# Fitting a minibinder to indole-3-glycerol phosphate synthase

How can a small helical protein grip a surface made largely of loops, where greasy side chains lie among charges and exposed backbone? Covering the greasy parts usually pays, but stripping water from polar groups is costly unless they find new partners. That was the problem posed to a 72-residue, three-helix minibinder by indole-3-glycerol phosphate synthase from Sulfolobus acidocaldarius.

Target sequence: MPRFLNGWLTDVVQASLSRPKIEKVRDRPIFSLKKSIISAKNSGLNPIIAEYKRRSPSGINVDINIIEYVKFMENNGATGISVLTEEKFFNGSYNDLELVAKNVKLPILMKDFVVSEKQIDSAYNIGADVILLIAKILTERELVSLYKYAKSYGLEAIVEISDEEDLDVALRGNYDFIGVNARNLESLEVSLDRTKKLLQMIPKDRLKIAESGISTRQDIEELRASGADAFLIGTSLLKDQNKIKELI

Starting binder: MLTAAELFDAMIEELLRLGMRAPEDEIPRFDAEMEEMMREFHEGGDLSVEEVLRMFLEFLREYEERMRRRRQ

A model of the two together, with the target as the first chain:
């Protein structure tokens, strides 16, 4: 049981636990993000996971159609798609991911707060290929258990870390990916320094995804030099879809 | 350079993760303060980048002080 009680945080967790399991039969193959990353690197490209979100907490609404967006990213060399399915802050839905799954042949990450097997069942059934497991919000036992459950479907998982404590937990397991989502909370500067430091602490034999603060090719080059294998990018691509051509 | 809205979005995302690790008895206050920040941003109008940053840093300073006192 998550430890949250009331308010927004309680609402996020309760919404995650109370969402109906989607009972649909999956009718598309599982696409491997690992294979997609390797293929992009073999083609001399930066592996980019293009993220779609309908709304941000500040109220910025995305005016591009989700199908138009994901097809554009697929046609322009994206390695994968990330879909926000979190309902309260990002106005996402499982239906959004299902629509993406019907329209692209790229690996699809369900970007959400996964805390239950029921959510993993739904991810599989609607056509996700990758789930997100956030070390910050799961006990180590929960992380191991949910990871094993996802693998039983043949899904891949990103274990997200934001600090050295999270990293210690992630390194004790043999997870498909380590995703780094770290920011300097104390300055106006985009905080790639913390992300670079954490990436450098991860062994070379692990696949690493840089998850935030990425807007320029210079950002990608610095993160790659620090050990990143792939780059999750949302806002910059939503503001200017053609930017993917600069970044790959 | 982040716009004020982009900074606010980044701020809220980080606070969601921070709040998920907060002690149970801090959660109602954490949530109330986040709701206040959301209201200030949406109803206060044209906040500058500096005003958003000040809001965020003030929250963090107060939260860190309460957490320090709990360890005593």
């Amino acid at each position: 049981m998550p430890r949250f009680l009331n308010g927004w945080l309680t609402d996020v967790v309760q919404a995650s636990l109370s969402r109906p399991k989607i009972e649909k039969v999956r009718d598309r193959p599982i696409f491997s993000l690992k294979k997609s990353i390797i293929s992009a690197k073999n083609s001399g490209l930066n592996p980019i996971i293009a993220e779609y979100k309908r709304r941000s907490p500040s109220g910025i609404n995305v005016d591009i159609n989700i199908i138009e967006y994901v097809k554009f990213m697929e046609n322009n060399g994206a390695t994968g798609i990330s879909v926000l399915t979190e309902e309260k802050f990002f106005n996402g839905s499982y239906n959004d991911l299902e629509l993406v799954a019907k329209n692209v042949k790229l690996p699809i990450l369900m970007k959400d707060f996964v805390v239950s097997e029921k959510q993993i069942d739904s991810a599989y059934n609607i056509g996700a290929d990758v789930i997100l497991l956030i070390a910050k919000i799961l006990t180590e036992r929960e992380l191991v258990s949910l990871y094993k459950y996802a693998k039983s479907y043949g899904l891949e998982a990103i274990v997200e870390i934001s600090d050295e404590e999270d990293l210690d937990v992630a390194l004790r397991g043999n997870y498909d990916f380590i995703g780094v989502n770290a920011r300097n909370l104390e300055s106006l500067e985009v905080s790639l320094d913390r992300t670079k430091k954490l990436l450098q602490m991860i062994p070379k034999d692990r696949l690493k995804i840089a998850e935030s603060g990425i807007s320029t090719r210079q950002d990608i080059e610095e993160l790659r030099a620090s050990g990143a294998d792939a780059f999750l990018i949302g806002t910059s691509l939503l503001k200017d879809q053609n930017k993917i051509k600069e970044l790959i | 350079m982040l716009t004020a809205a982009e900074l606010f979005d980044a701020m809220i995302e980080e606070l969601l993760r921070l709040g998920m690790r907060a002690p149970e008895d801090e959660i109602p206050r954490f949530d109330a303060e986040m709701e206040e920040m959301m209201r200030e941003f949406h109803e206060g109008g044209d906040l500058s980048v500096e005003e958003v940053l000040r809001m965020f840093l003030e929250f963090l300073r107060e939260y860190e002080e309460r957490m320090r006192r709990r360890r005593q």

All structures and outcomes here were computed, not measured. Each mutant was made from the best design so far, the incumbent, and compared with it. Residues belong to the binder unless assigned to the target.

## 1. Met20 to Ile, Glu24 to Pro, Leu53 to Arg

This mutant was predicted to bind more avidly than the starting design, and became the incumbent. In helix 1, Ile20 kept methionine's contacts with target Phe113 and Ile137 but let go of target Arg3 and Phe4. Pro24 also lost touch with target Arg3, while Arg53 only grazed target Leu188 and its neighbors. Elsewhere, Met34 gained target Leu9. No single replacement could be credited.

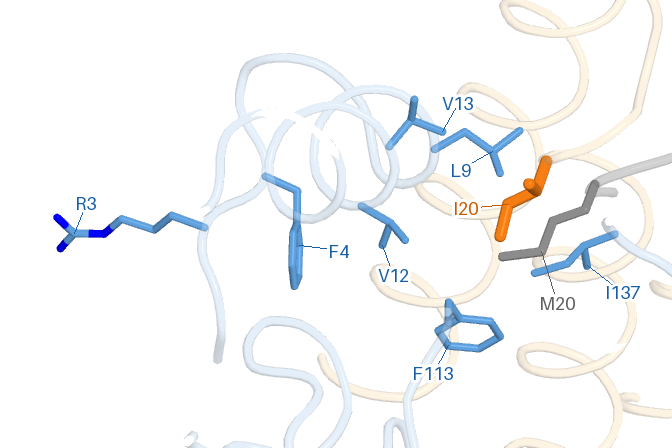
Met20 to Ile near target Phe113 and Ile137, with the old side chain gray, the new one orange and target residues blue. In every panel, a dashed line is a polar contact in that particular model; only those that persist from model to model count as bonds in the text.

## 2. Glu13 to Ile, Leu16 to Ile, Ile27 to Lys, Arg53 to His

Per the model, these replacements probably enhanced recognition, and all were kept. Ile13 put hydrocarbon instead of an acid against target Phe90, plausibly a better match. Ile16 held target Phe89 and Phe113 and traded target Val12 for Trp8. Lys27 still touched target Leu9, while His53 hydrogen-bonded to the backbone of target Leu185.

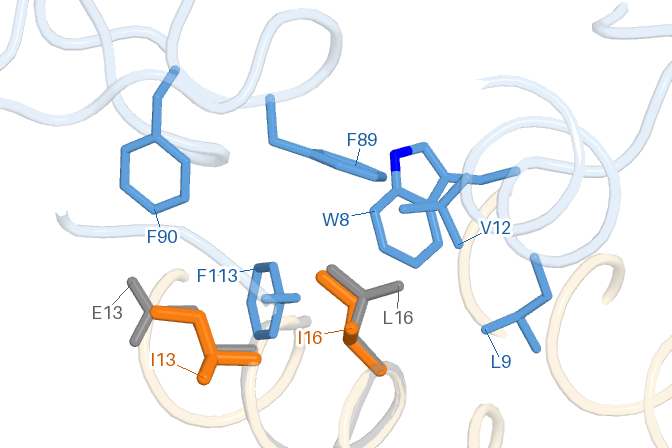
Leu16 to Ile and Glu13 to Ile, with target Trp8, Phe89, Phe90 and Phe113.

## 3. Ile16 to Leu, Arg17 to Ile, His42 to Lys

Predicted binding by this variant trailed the incumbent's. The binder shifted, Leu16 lost target Trp8, and Ile17 gave up a salt bridge to target Glu160. Where His42 had bonded to the backbone of target Pro57, lysine sat near target Arg55, a possibly repulsive pairing.

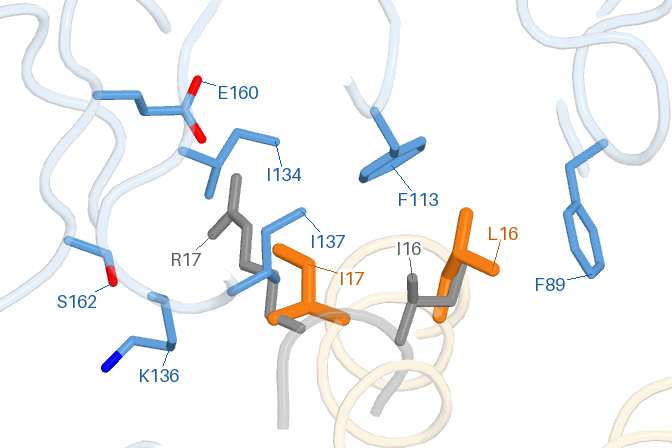
Arg17 to Ile and Ile16 to Leu, with target Phe89, Phe113, Lys136 and Glu160.

## 4. Leu2 to Tyr, Ala5 to Ser, Asp9 to Leu

Edited this way, the binder was expected to bind far less strongly. No reliable placement emerged, leaving the new contacts unknown. Leu2 and Ala5 had touched target Val190 and Ile60, respectively, and Asp9 had hydrogen-bonded to target Ser56 and Ser58. A leucine side chain cannot make those bonds, which was one possible cause.

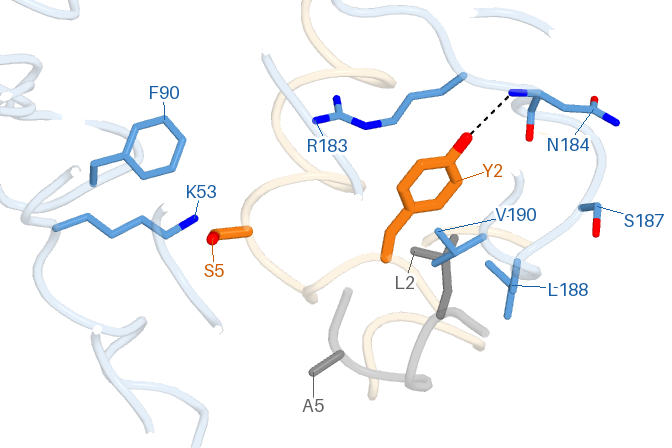
Leu2 to Tyr and Ala5 to Ser, with target Arg183, Leu188 and Val190.

## 5. Ala5 to Tyr, Ile16 to Trp, Phe30 to Tyr, Met38 to Val

This mutant was predicted to bind far less avidly than the incumbent. Its placement was also uncertain. Tryptophan may have crowded the target aromatics around position 16, but the other replacements could equally have mattered.

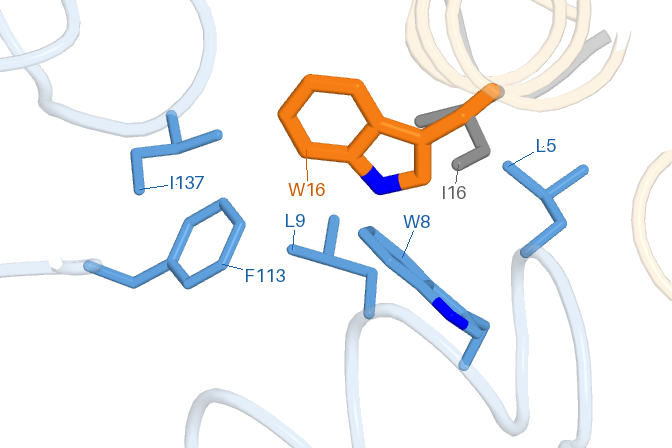
Ile16 to Trp near target Trp8, Leu9 and Phe113, with the old binder overlaid on the new pose.

## 6. Ile16 to Leu

Per the model, this lone replacement probably impaired recognition. Leucine kept target Trp8 and Phe89 but exchanged target Phe113 for Leu9, and neighboring Arg17 stopped resting against target Lys136 and Ile137. Since leucine and isoleucine are isomers, shape appeared to matter here beyond greasiness.

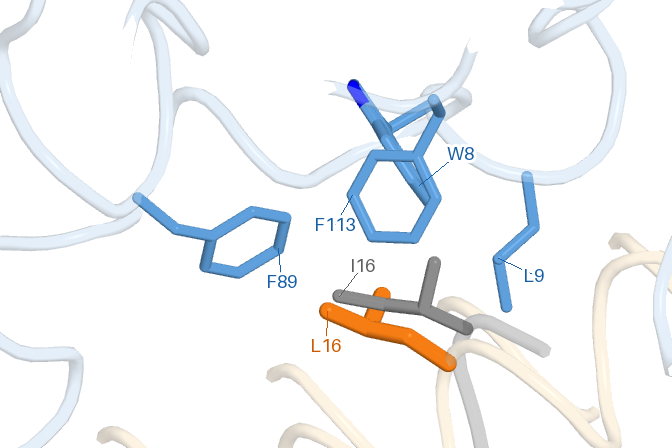
Ile16 to Leu among target Trp8, Leu9, Phe89 and Phe113.

## 7. Asp9 to Ser, Ile16 to Val, Asp31 to Ser

Computed binding by this variant fell behind the incumbent's. Ser9 preserved the hydrogen bonds to the target serines, and Val16 reached the same aromatics. In helix 2, however, Ser31 lost aspartate's bond to the backbone of target Leu9. Smaller side chains may have fitted less snugly, though none was tested alone.

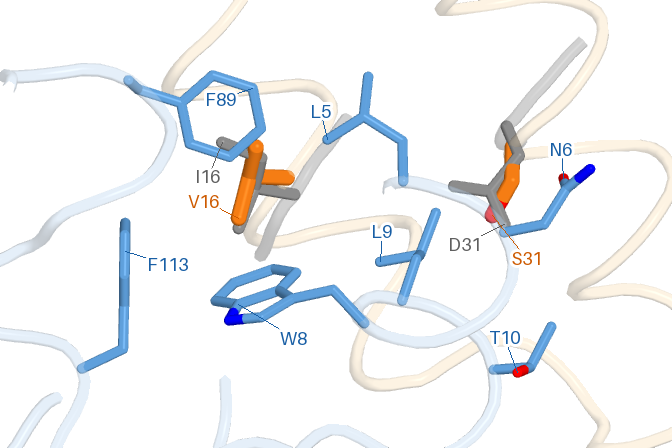
Asp31 to Ser and Ile16 to Val, with target Asn6, Trp8, Leu9 and Phe89.

## 8. Arg17 to Ile

With this replacement, the binder was expected to bind slightly more strongly, and it became the incumbent. Ile17 still lay against target Lys136 and Ile137, without the salt bridge to target Glu160. Perhaps that bridge barely repaid the cost of shedding water. The setback in mutant 3 therefore probably involved its other replacements.

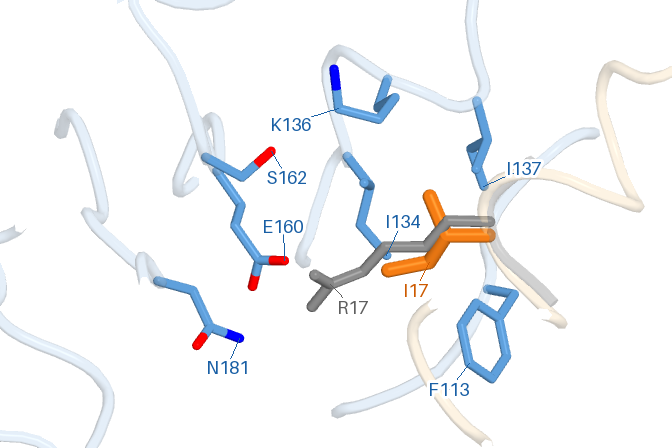
Arg17 to Ile beside target Lys136, Ile137 and Glu160.

## 9. His53 to Arg

This mutant was predicted to bind less avidly than the incumbent. From helix 3, arginine bonded to the backbone of target Leu185, as histidine had, and to that of target Ser187 and Leu188 too. Yet Glu14 lost target Leu185, and Leu2 lost target Val190. The extra bonds may not have offset these losses and the cost of immobilizing a long side chain.

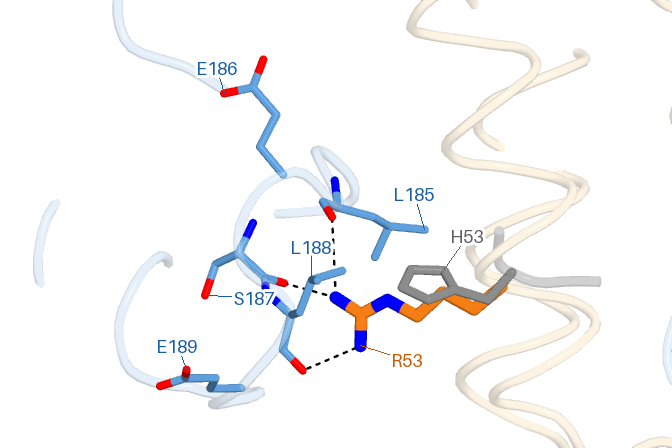
His53 to Arg beside target Leu185, Ser187 and Leu188.

## 10. Ala10 to Met

Per the model, this replacement probably left recognition intact, and it was not kept. Methionine retained target Leu185 and reached target Arg183, but Ile16 lost target Trp8. Gains and losses along helix 1 seemed to cancel.

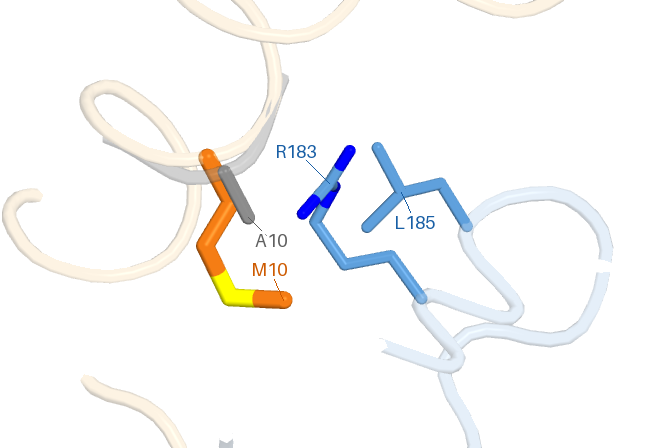
Ala10 to Met beside target Arg183 and Leu185.

## 11. Phe41 to Leu

Modelled binding by this variant trailed the incumbent's. The phenylalanine ring in helix 2 had rested on target Ser58, whereas leucine found no lasting partner. Phe8 also lost target Pro57, and Ile13 lost target Phe90, suggesting that the ring helped seat helix 1.

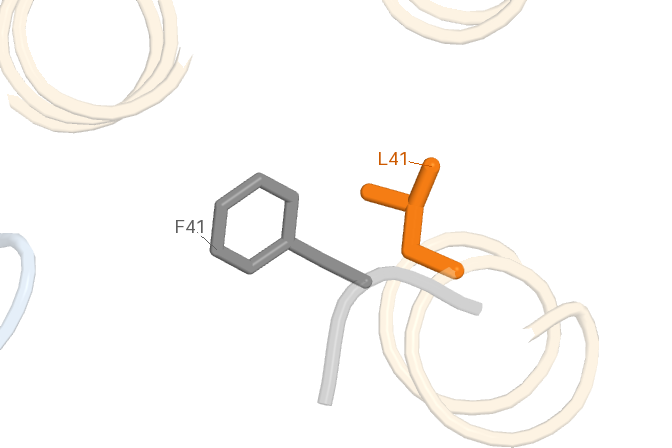
Phe41 to Leu, with the old binder overlaid on the new pose and no target residue near enough to draw.

## 12. Ile16 to Leu, Asp31 to Arg, His42 to Ala

So edited, the binder was expected to bind less strongly. Arg31 formed a salt bridge with target Asp11 but surrendered the bonds to the backbone of target Trp8 and Leu9. Ala42 lost histidine's contacts, and Leu16 lost target Trp8. Leucine had already been unfavorable alone, so the charge reversal's share was unclear.

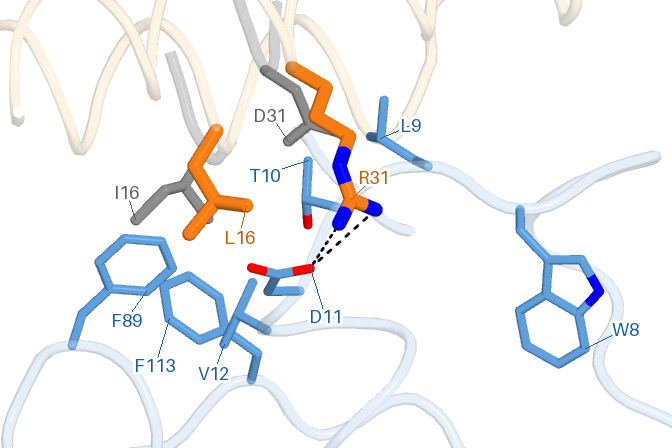
Ile16 to Leu and Asp31 to Arg, with target Trp8, Leu9, Asp11 and Phe113.

## 13. Met38 to Phe

This mutant was predicted to bind about as well as the incumbent, which stayed. Methionine had only brushed target Pro57, while the ring reached target Met1, Phe4 and Phe89. Losses elsewhere, including Met34's contact with target Leu9, may have balanced the gain.

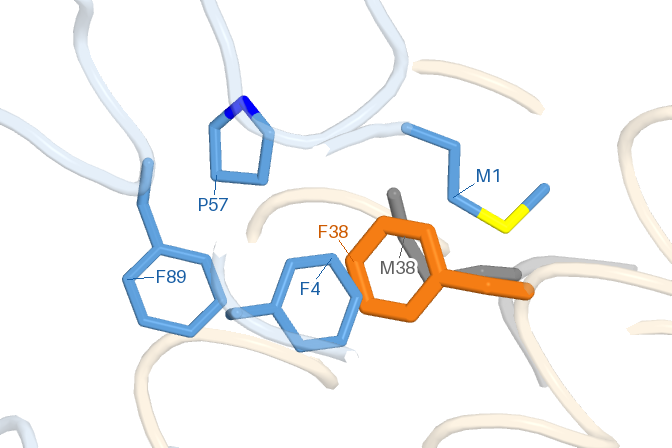
Met38 to Phe among target Met1, Phe4, Pro57 and Phe89.

## 14. Phe8 to Ile, Gly19 to Met, Asp31 to Phe

Per the model, these replacements probably left recognition much as it was, and none was kept. The binder shifted, with Met19 and Phe31 both meeting target Phe89 and Ile8 trading target Pro57 for Arg55. Asp9 lost its bonds to target Ser56 and the target Ser58 backbone. New hydrophobic contact apparently compensated for lost polar bonds.

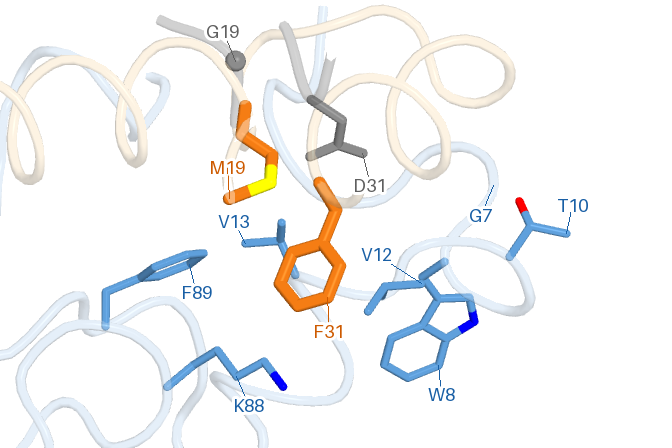
Asp31 to Phe and Gly19 to Met, with target Val12, Val13, Lys88 and Phe89.

## 15. Pro28 to Ala, Ser48 to Ala, Glu50 to Ala

Predicted binding by this variant surpassed the incumbent's, and all three alanines were kept. Positions 28 and 48 had no stable target contact before or after, and position 50 largely withdrew from target Leu188, so their own contacts did not explain the gain. Alanine favors helices and may have steadied helices 2 and 3. Meanwhile, Asp31 gained a bond to the backbone of target Gly7.

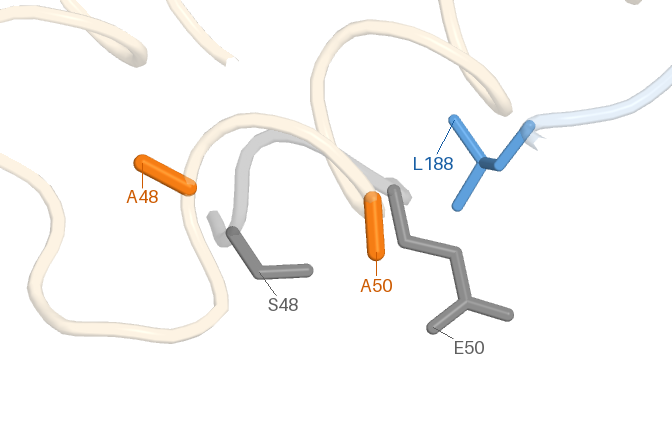
Glu50 to Ala and Ser48 to Ala, with target Leu188.

## 16. Ile17 to Thr, Asp31 to Glu, His42 to Ala

With these replacements, the binder was expected to bind about as strongly, so the incumbent stayed. Glu31 preserved the bonds to the backbone of target Gly7, Trp8 and Leu9, suggesting that either acid could serve. Thr17 kept target Ile137 but lost target Lys136, and Ala42 released target Ser58.

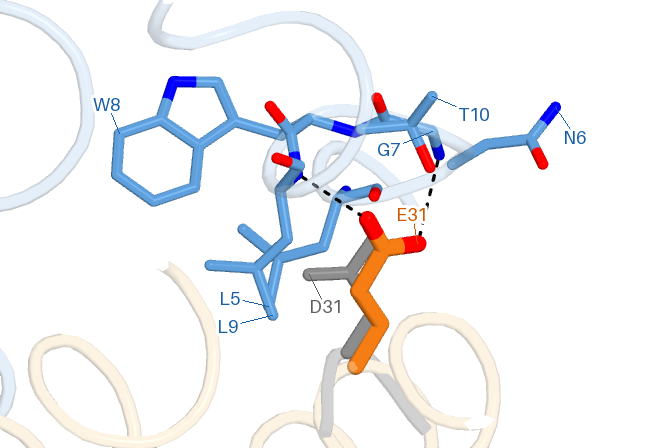
Asp31 to Glu beside target Leu5, Gly7, Trp8 and Leu9.

## What this target wanted

The best design was mutant 15, which also carried the replacements retained from mutants 1, 2 and 8. Its predicted binding was far better than the starting design's, with moderate confidence in the modelled interface.

Final binder: MLTAAELFDAMIIELIILGIRAPPDEKARFDAEMEEMMREFHEGGDLAVAEVHRMFLEFLREYEERMRRRRQ

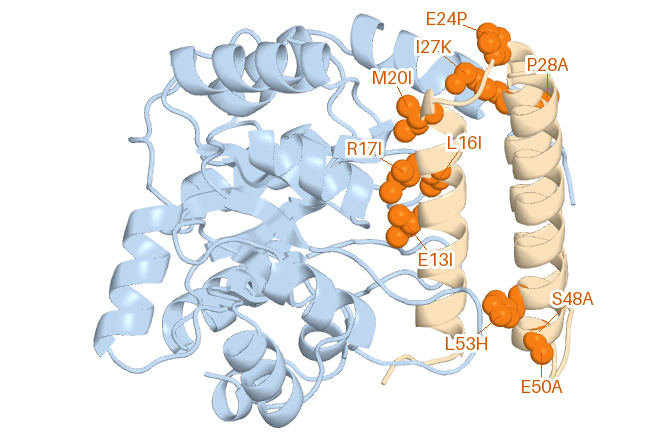
The final complex, with the target pale blue, the binder pale orange and side chains that differ from the start as orange spheres.

The predictions favored a hydrophobic face on helix 1: Ile13 against target Phe90, Ile16 among target Trp8, Phe89 and Phe113, and Ile17 and Ile20 against target Ile137. Single replacements supported isoleucine over leucine at 16 and, slightly, over arginine at 17.

Around that face, they favored polar side chains able to bond to target backbone: Asp9 at target Ser58, an acid at 31 facing target Gly7 to Leu9, and His53 at target Leu185. They also preferred the ring of Phe41 beside target Ser58 and, as a group, alanines at 28, 48 and 50.

The clearest things to avoid were leucine at 16 or 41 and arginine in place of His53. Combinations containing Leu9 or Trp16 fared worst, though neither residue was isolated as the cause. Extra bulk at 10 or 38 reached more of the target but brought no predicted gain.